Mutating a minibinder against an Enterococcus ASCH domain-containing protein

Target sequence, possibly one domain of the full protein: MNEQAKKYWKEFWQGEFPPTNVTAEQWGWEGTPMADELADLILKGIKTASCSSYDECLYYDEAPLSKIGSYTIVLNSKDEPVGIIKYTDMTVMPMNEVTEEIARAEGEGDLSYDYWYKVHKKFFRELLPQIGKEFYEEIPLAVERFELINAKEMS

Starting binder, 87 residues: SREKKLFVLVFYEPGRLLVAVNGDEEDVERFAELARESGRFEVYGIKYEKRKDVPQVVVERRGIEDEEEADELLEELREMVEEVVSQ

Predicted structure:
């Protein structure tokens, strides 16, 4: 974690020993407007879920289930902390079982399932061959749920 | 000689194409140079892809009329990737 994130984390937990299960990260791609856009959606409570390829998690030897109960400090595109989320749930499900509620919770576009499906289908079709997999309608997704626990005041 | 490889991620939504390219620093820098020379994309500064801790550049094009135009731009970006990896 950078020094601004460490300071923010310590200040948020004043009078208590801060939890150690914390990361700090930009959402989307670092240093791009997407990082700011996704942070804004999280801070507004519009984005409360994230779907990723479970095959990709396995490819990188990641354990998404271990995220439940952990925290992430949300960084903007300048690596400045803007808020804190806590992961509340993680489910692995086939992509074609993603619900309209989950698609809306991703916070993208017009919040519709059709928008979510079109964007994610194109993303996964490009990603999966590069890790030795192929796209199909039932690819396993890690669906992570989280809640905003603090929005940092910027004034 | 070293094997050159670039990992490519594509995000398309109505009106915007974003493409992330990661790999060895010299290959990512060369891709970024080609993308800048084309004059068709906003090229964001090279950062590190956190999973692999490797260099990554993102390019963006807005004002796209439809998906066919996005696919044409994507093909142009793929040609740049091929140029870098094939020497």

The target site combines a loop carrying W29, E30 and T32 with helices that supply hydrophobic side chains (M34, V119, F123, L127) and charged ones (E37, E56, K122, E126). The starting binder lays a four-stranded sheet across it, with its L9, F11, L18, A20 and V58 all touching target W29. Every structure and outcome here is a prediction, and nothing has been measured. Mutations are always in the binder, and each mutant is made from and compared with the current lead, initially the starting design.

1. F7L/V8I/Y12V/Y44F comes out behind in the prediction. On strand 1, binder F7 lies against target L127, Q130 and I131, whereas leucine reaches only Q130. The other mutated positions keep their partners: I8 its backbone hydrogen bond to target Q130, V12 its contact with target K122, and loop residue F44 its place on target T32 and P33. Reduced hydrophobic coverage at position 7 is a plausible cost, though binder K47 also leaves target E30.

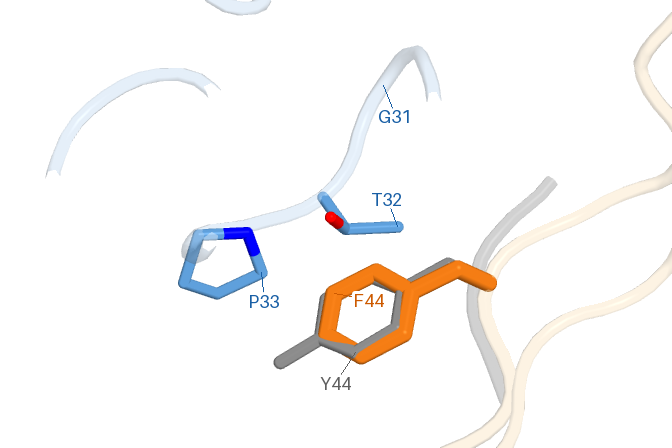
Y44F beside target G31, T32 and P33, with the old side chain in gray, the new one in orange and target residues in blue. Here and below, any dashes link polar atoms that lie close in one sampled model; only those that persist from model to model count as bonds in the text.

2. F7R/Y44H is inferior by the score. Arginine gives up the phenylalanine's packing and instead hydrogen-bonds to target Y60, while nearby binder L9 loses target F123. Histidine still rests on target T32 and P33. A polar link may be a poor exchange for hydrophobic packing, but the two mutations cannot be separated.

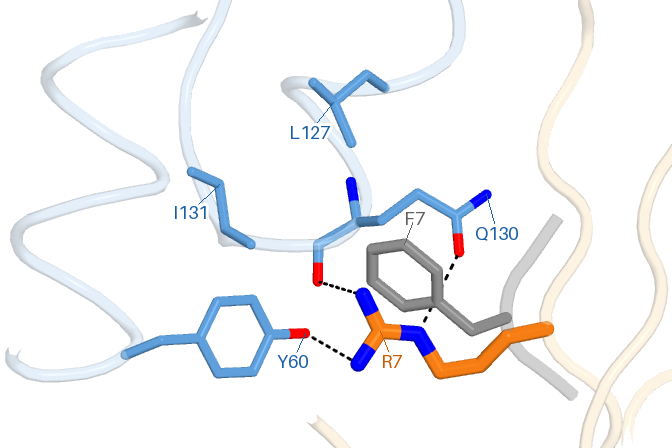
F7R with target Y60, L127, Q130 and I131.

3. F7L/E13M/L18V/R51Q falls far behind in the prediction. Binder loop residue R51 lies on target Y60 and forms salt bridges with target E56 and E62; neutral glutamine holds none of them. Methionine at 13 trades a hydrogen bond to target Y115 for contact with target M34. Binder L7 touches target Y60, L127 and Q130, and V18 still meets target W29, although binder L9 no longer does. The lost charge pairs probably contribute.

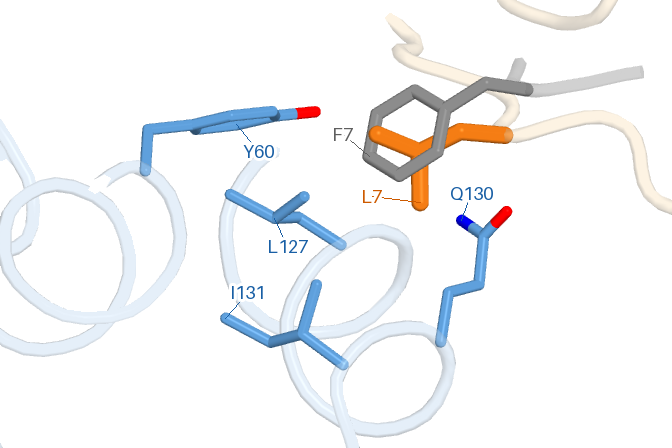
F7L among target Y60, L127, Q130 and I131.

4. P14A/V19W/K47Y/R62N is far inferior by the score. In the current lead, P14 rests on target Y115, K47 on target E30, and R62 pairs with target E37, while V19 only grazes target W29. The mutant cannot be placed reliably on the target, so its contacts offer no explanation. Removing two positive charges near acidic residues, or crowding strand 2 with tryptophan, could be responsible.

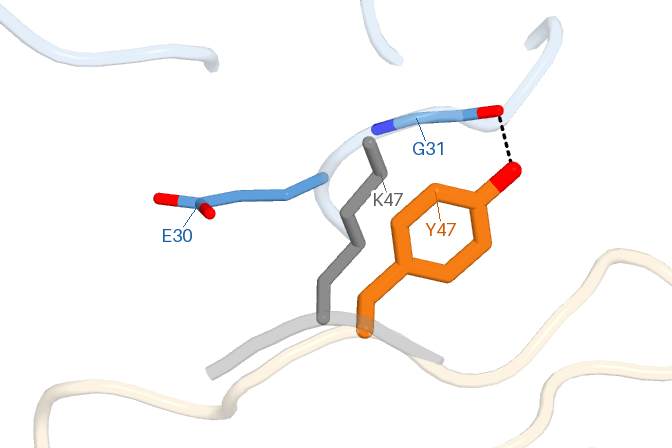
K47Y near target E30 and G31.

5. With A20F/K52F, the design comes out far behind in the prediction. Binder A20, on strand 2, sits against target W29, and binder loop residue K52 against target Y60. Again no trustworthy arrangement of the complex emerges. A phenyl ring may not fit where a methyl group meets the tryptophan, though K52F could share the blame.

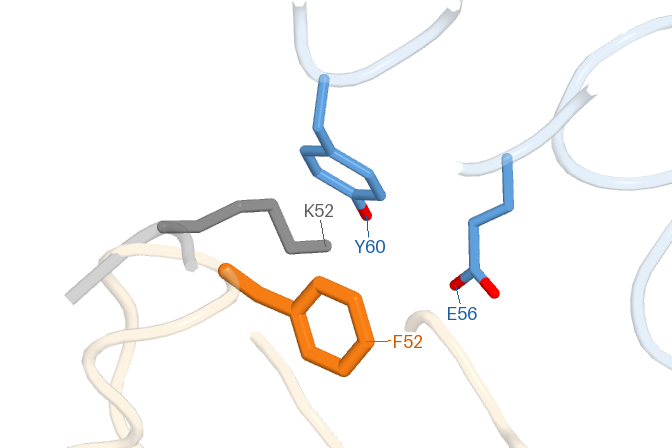
K52F near target E56 and Y60, with the mutant laid onto the earlier design's pose.

6. By the score, L9F/Y12E/E13K/K47E is greatly inferior. Binder F9 keeps the leucine's partners, target W29, F123 and L127, and new salt bridges join binder E12 to target K122 and binder K50 to target E30. However, K13 loses the hydrogen bond to target Y115, and E47 only brushes target E30, which now shares its charge. The charge reversals at 13 and 47 are reasonable suspects, and added salt bridges evidently do not guarantee a gain.

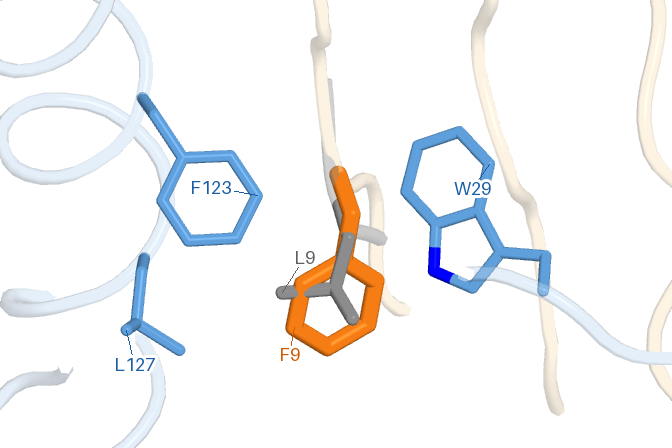
L9F with target W29, F123 and L127.

7. V10A/E37R comes out ahead in the prediction and becomes the current lead. Alanine touches target E126 as valine did. Its strand 1 neighbors gain contacts, L9 with target E126 and F11 with target F123, while F7 loses target Q130. A smaller side chain may let the strand settle against the target helix. Binder position 37, in helix 1, has no lasting target contact before or after, but its charge reversal could suit this acidic target from a distance.

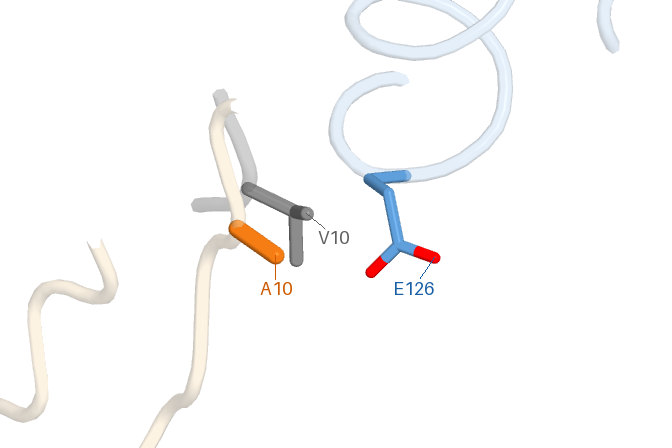
V10A beside target E126.

8. A10W/E13F/L18I/K52W is inferior by a wide margin in the score. Binder W10 spans target K122 and E126, and I18 retains target W29 and M34. F13 and W52 exchange hydrogen bonds to target Y115 and Q130 for packing on target M34 and L127, respectively. Strand 1 loses its backbone bond from V8 to target Q130 and gains one from Y12 to target Y115, suggesting that the added bulk shifts it.

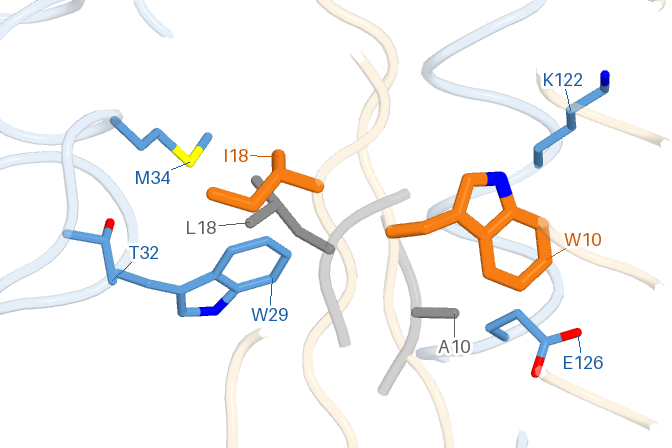
A10W and L18I with target W29, T32, M34, K122 and E126.

9. Y12T/L18M/V54S/Q56R is superior by the score, and all four mutations carry forward. On strand 2, flexible, unbranched methionine keeps target W29 and M34 and also reaches target T32. On strand 4, arginine lies against target W29, which glutamine only skimmed, and hydrogen-bonds to the backbone of target E30. Binder T12 retains target K122, S54 makes no persistent contact, and binder E13 is no longer close to the like charge of target E37. Fuller coverage of the target loop is a likely benefit.

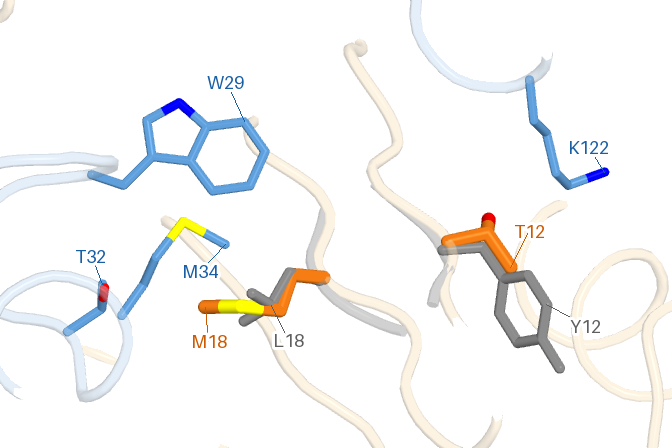
L18M and Y12T with target W29, T32, M34 and K122.

10. E13N/M18V finishes behind the new current lead in the prediction. Asparagine preserves the hydrogen bond to target Y115, while the short, branched valine keeps target W29 and M34 but loses T32. This supports a role for reach at position 18, although removing the charge at 13 may also matter.

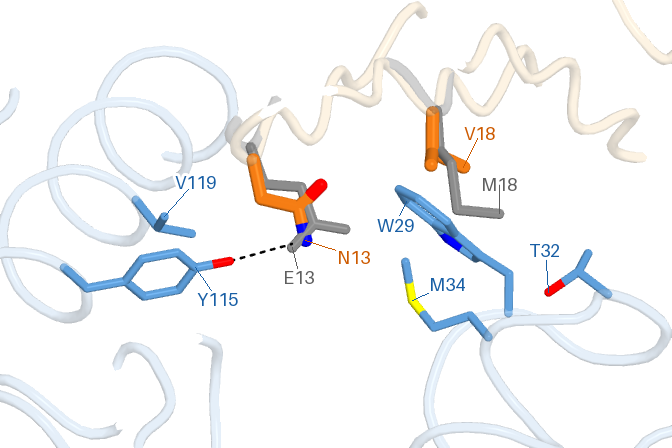
M18V and E13N with target W29, T32, M34, Y115 and V119.

11. L9A/T12V is about level by the score and is not kept. Binder L9 touches target W29, F123, E126 and L127, of which alanine retains only F123. Valine, similar in shape to threonine, stays on target K122. The contacts do not readily explain this tolerance, though new packing by binder R51 and K52 on target E62 and Y60 may compensate.

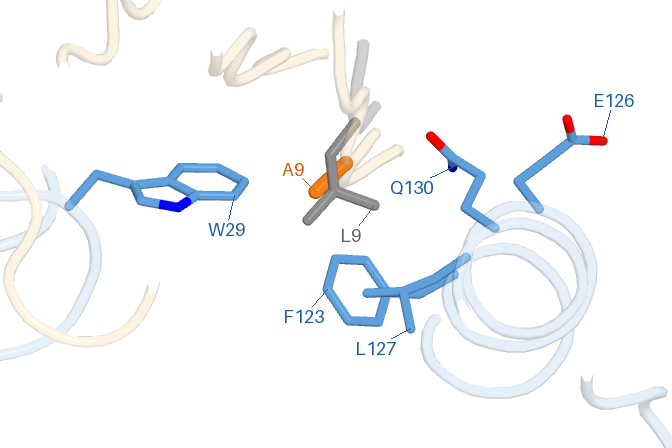
L9A with target W29, F123, E126, L127 and Q130.

12. The prediction puts V8N/E13F/A20F/L74H far behind. Binder N8 loses the backbone bond to target Q130, and F13 leaves target Y115 for M34 and V119. H74, in helix 2, loses a marginal contact with target E126. Binder F20 still touches target W29, but L9 loses target W29 and F123, and A10 loses target E126. As in mutant 5, bulk at position 20 is a suspect, here perhaps propping the sheet away from the target.

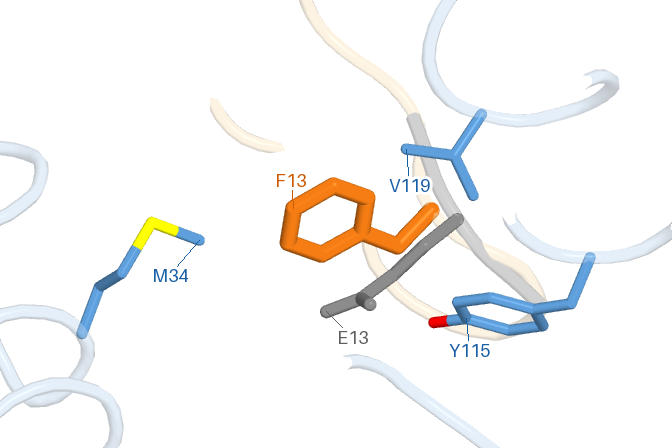
E13F with target M34, Y115 and V119.

13. V19A/K52E/R56E/R62Q proves inferior by the score. Binder E52 gains a hydrogen bond to target Y60, and A19 remains peripheral. E56, however, loses the bond to target E30 and scarcely reaches target W29, while Q62 loses the salt bridge to target E37. Replacing three positive side chains with acidic or neutral ones probably suits this acidic surface poorly.

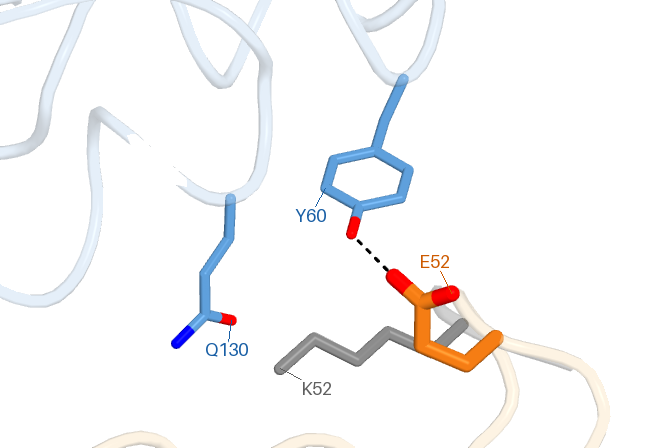
K52E with target Y60 and Q130.

14. P55Y/R56Q roughly ties in the prediction, so the current lead stays. Neither proline nor tyrosine at 55 engages the target consistently. Glutamine at 56 gives up the backbone bond to target E30 and most contact with target W29. Unless tyrosine compensates, the arginine is dispensable, which points to the other changes in mutant 9 as the source of its gain.

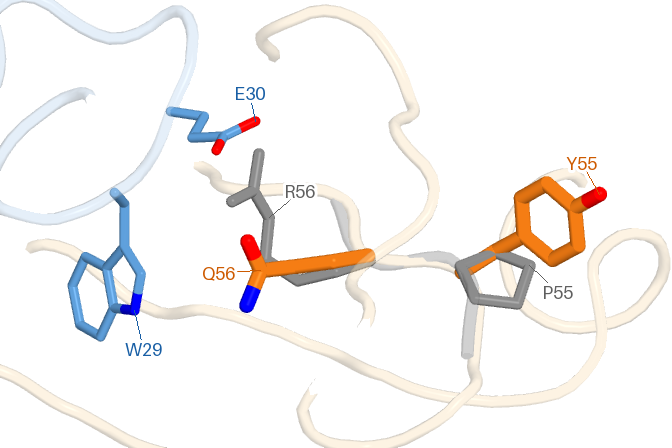
R56Q and P55Y with target W29 and E30.

15. Y44V/V58Y/E60I/R78N comes out far behind in the prediction. Binder V44 is too short to reproduce the tyrosine's packing on target T32 and P33, and N78, in helix 2, loses the salt bridge to target E126. On strand 4, Y58 keeps target W29 and T32 and I60 packs against target P33, but neighboring R56 and R62 lose their bonds to target E30 and E37. The added bulk may displace this strand.

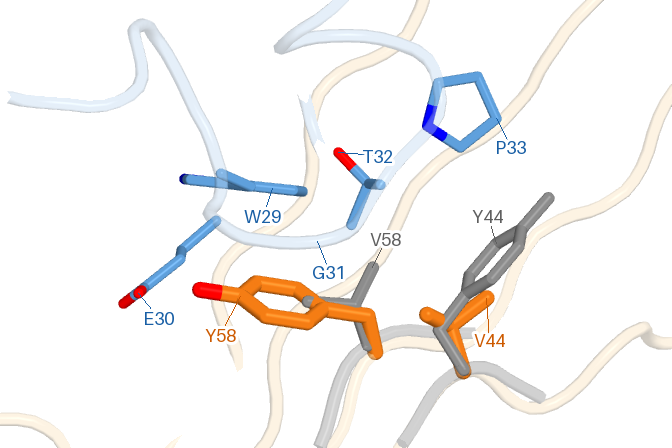
V58Y and Y44V along target W29, E30, G31, T32 and P33.

The best design is mutant 9, which carries V10A/Y12T/L18M/E37R/V54S/Q56R relative to the start. It is superior to the start by the score, and its interface is confidently predicted.

Final sequence: SREKKLFVLAFTEPGRLMVAVNGDEEDVERFAELARRSGRFEVYGIKYEKRKDSPRVVVERRGIEDEEEADELLEELREMVEEVVSQ

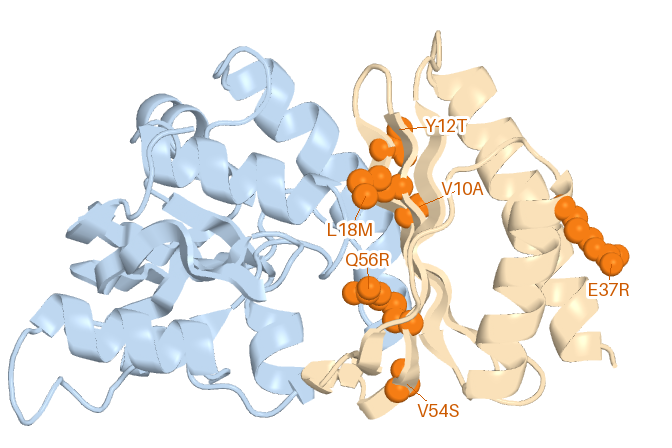
The final complex, with the target in pale blue, the binder in pale orange and side chains that differ from the start as orange spheres.

The predictions favor a close-fitting hydrophobic sheet over target W29 and the adjoining helices, although no mutation is tested alone. On the binder, this means aromatic F11, a long flexible residue at 18, small residues at 10 and 20, compact V58, and aromatic rings at 7 and 44. Around that core, they favor hydrogen bonds from the binder's V8 backbone to target Q130 and from binder E13 to target Y115. Binder arginines at 51, 62 and 78 pair with target E56 and E62, E37, and E126, respectively, while binder E67 and D71 meet target K118 and K122. Binder positions 9, 12 and 56 appear to allow some variation. The changes to avoid, by these predictions, are bulky aromatics at 10, 20 or 58, replacement of E13, and removal of the positive charges that pair with the target's glutamates.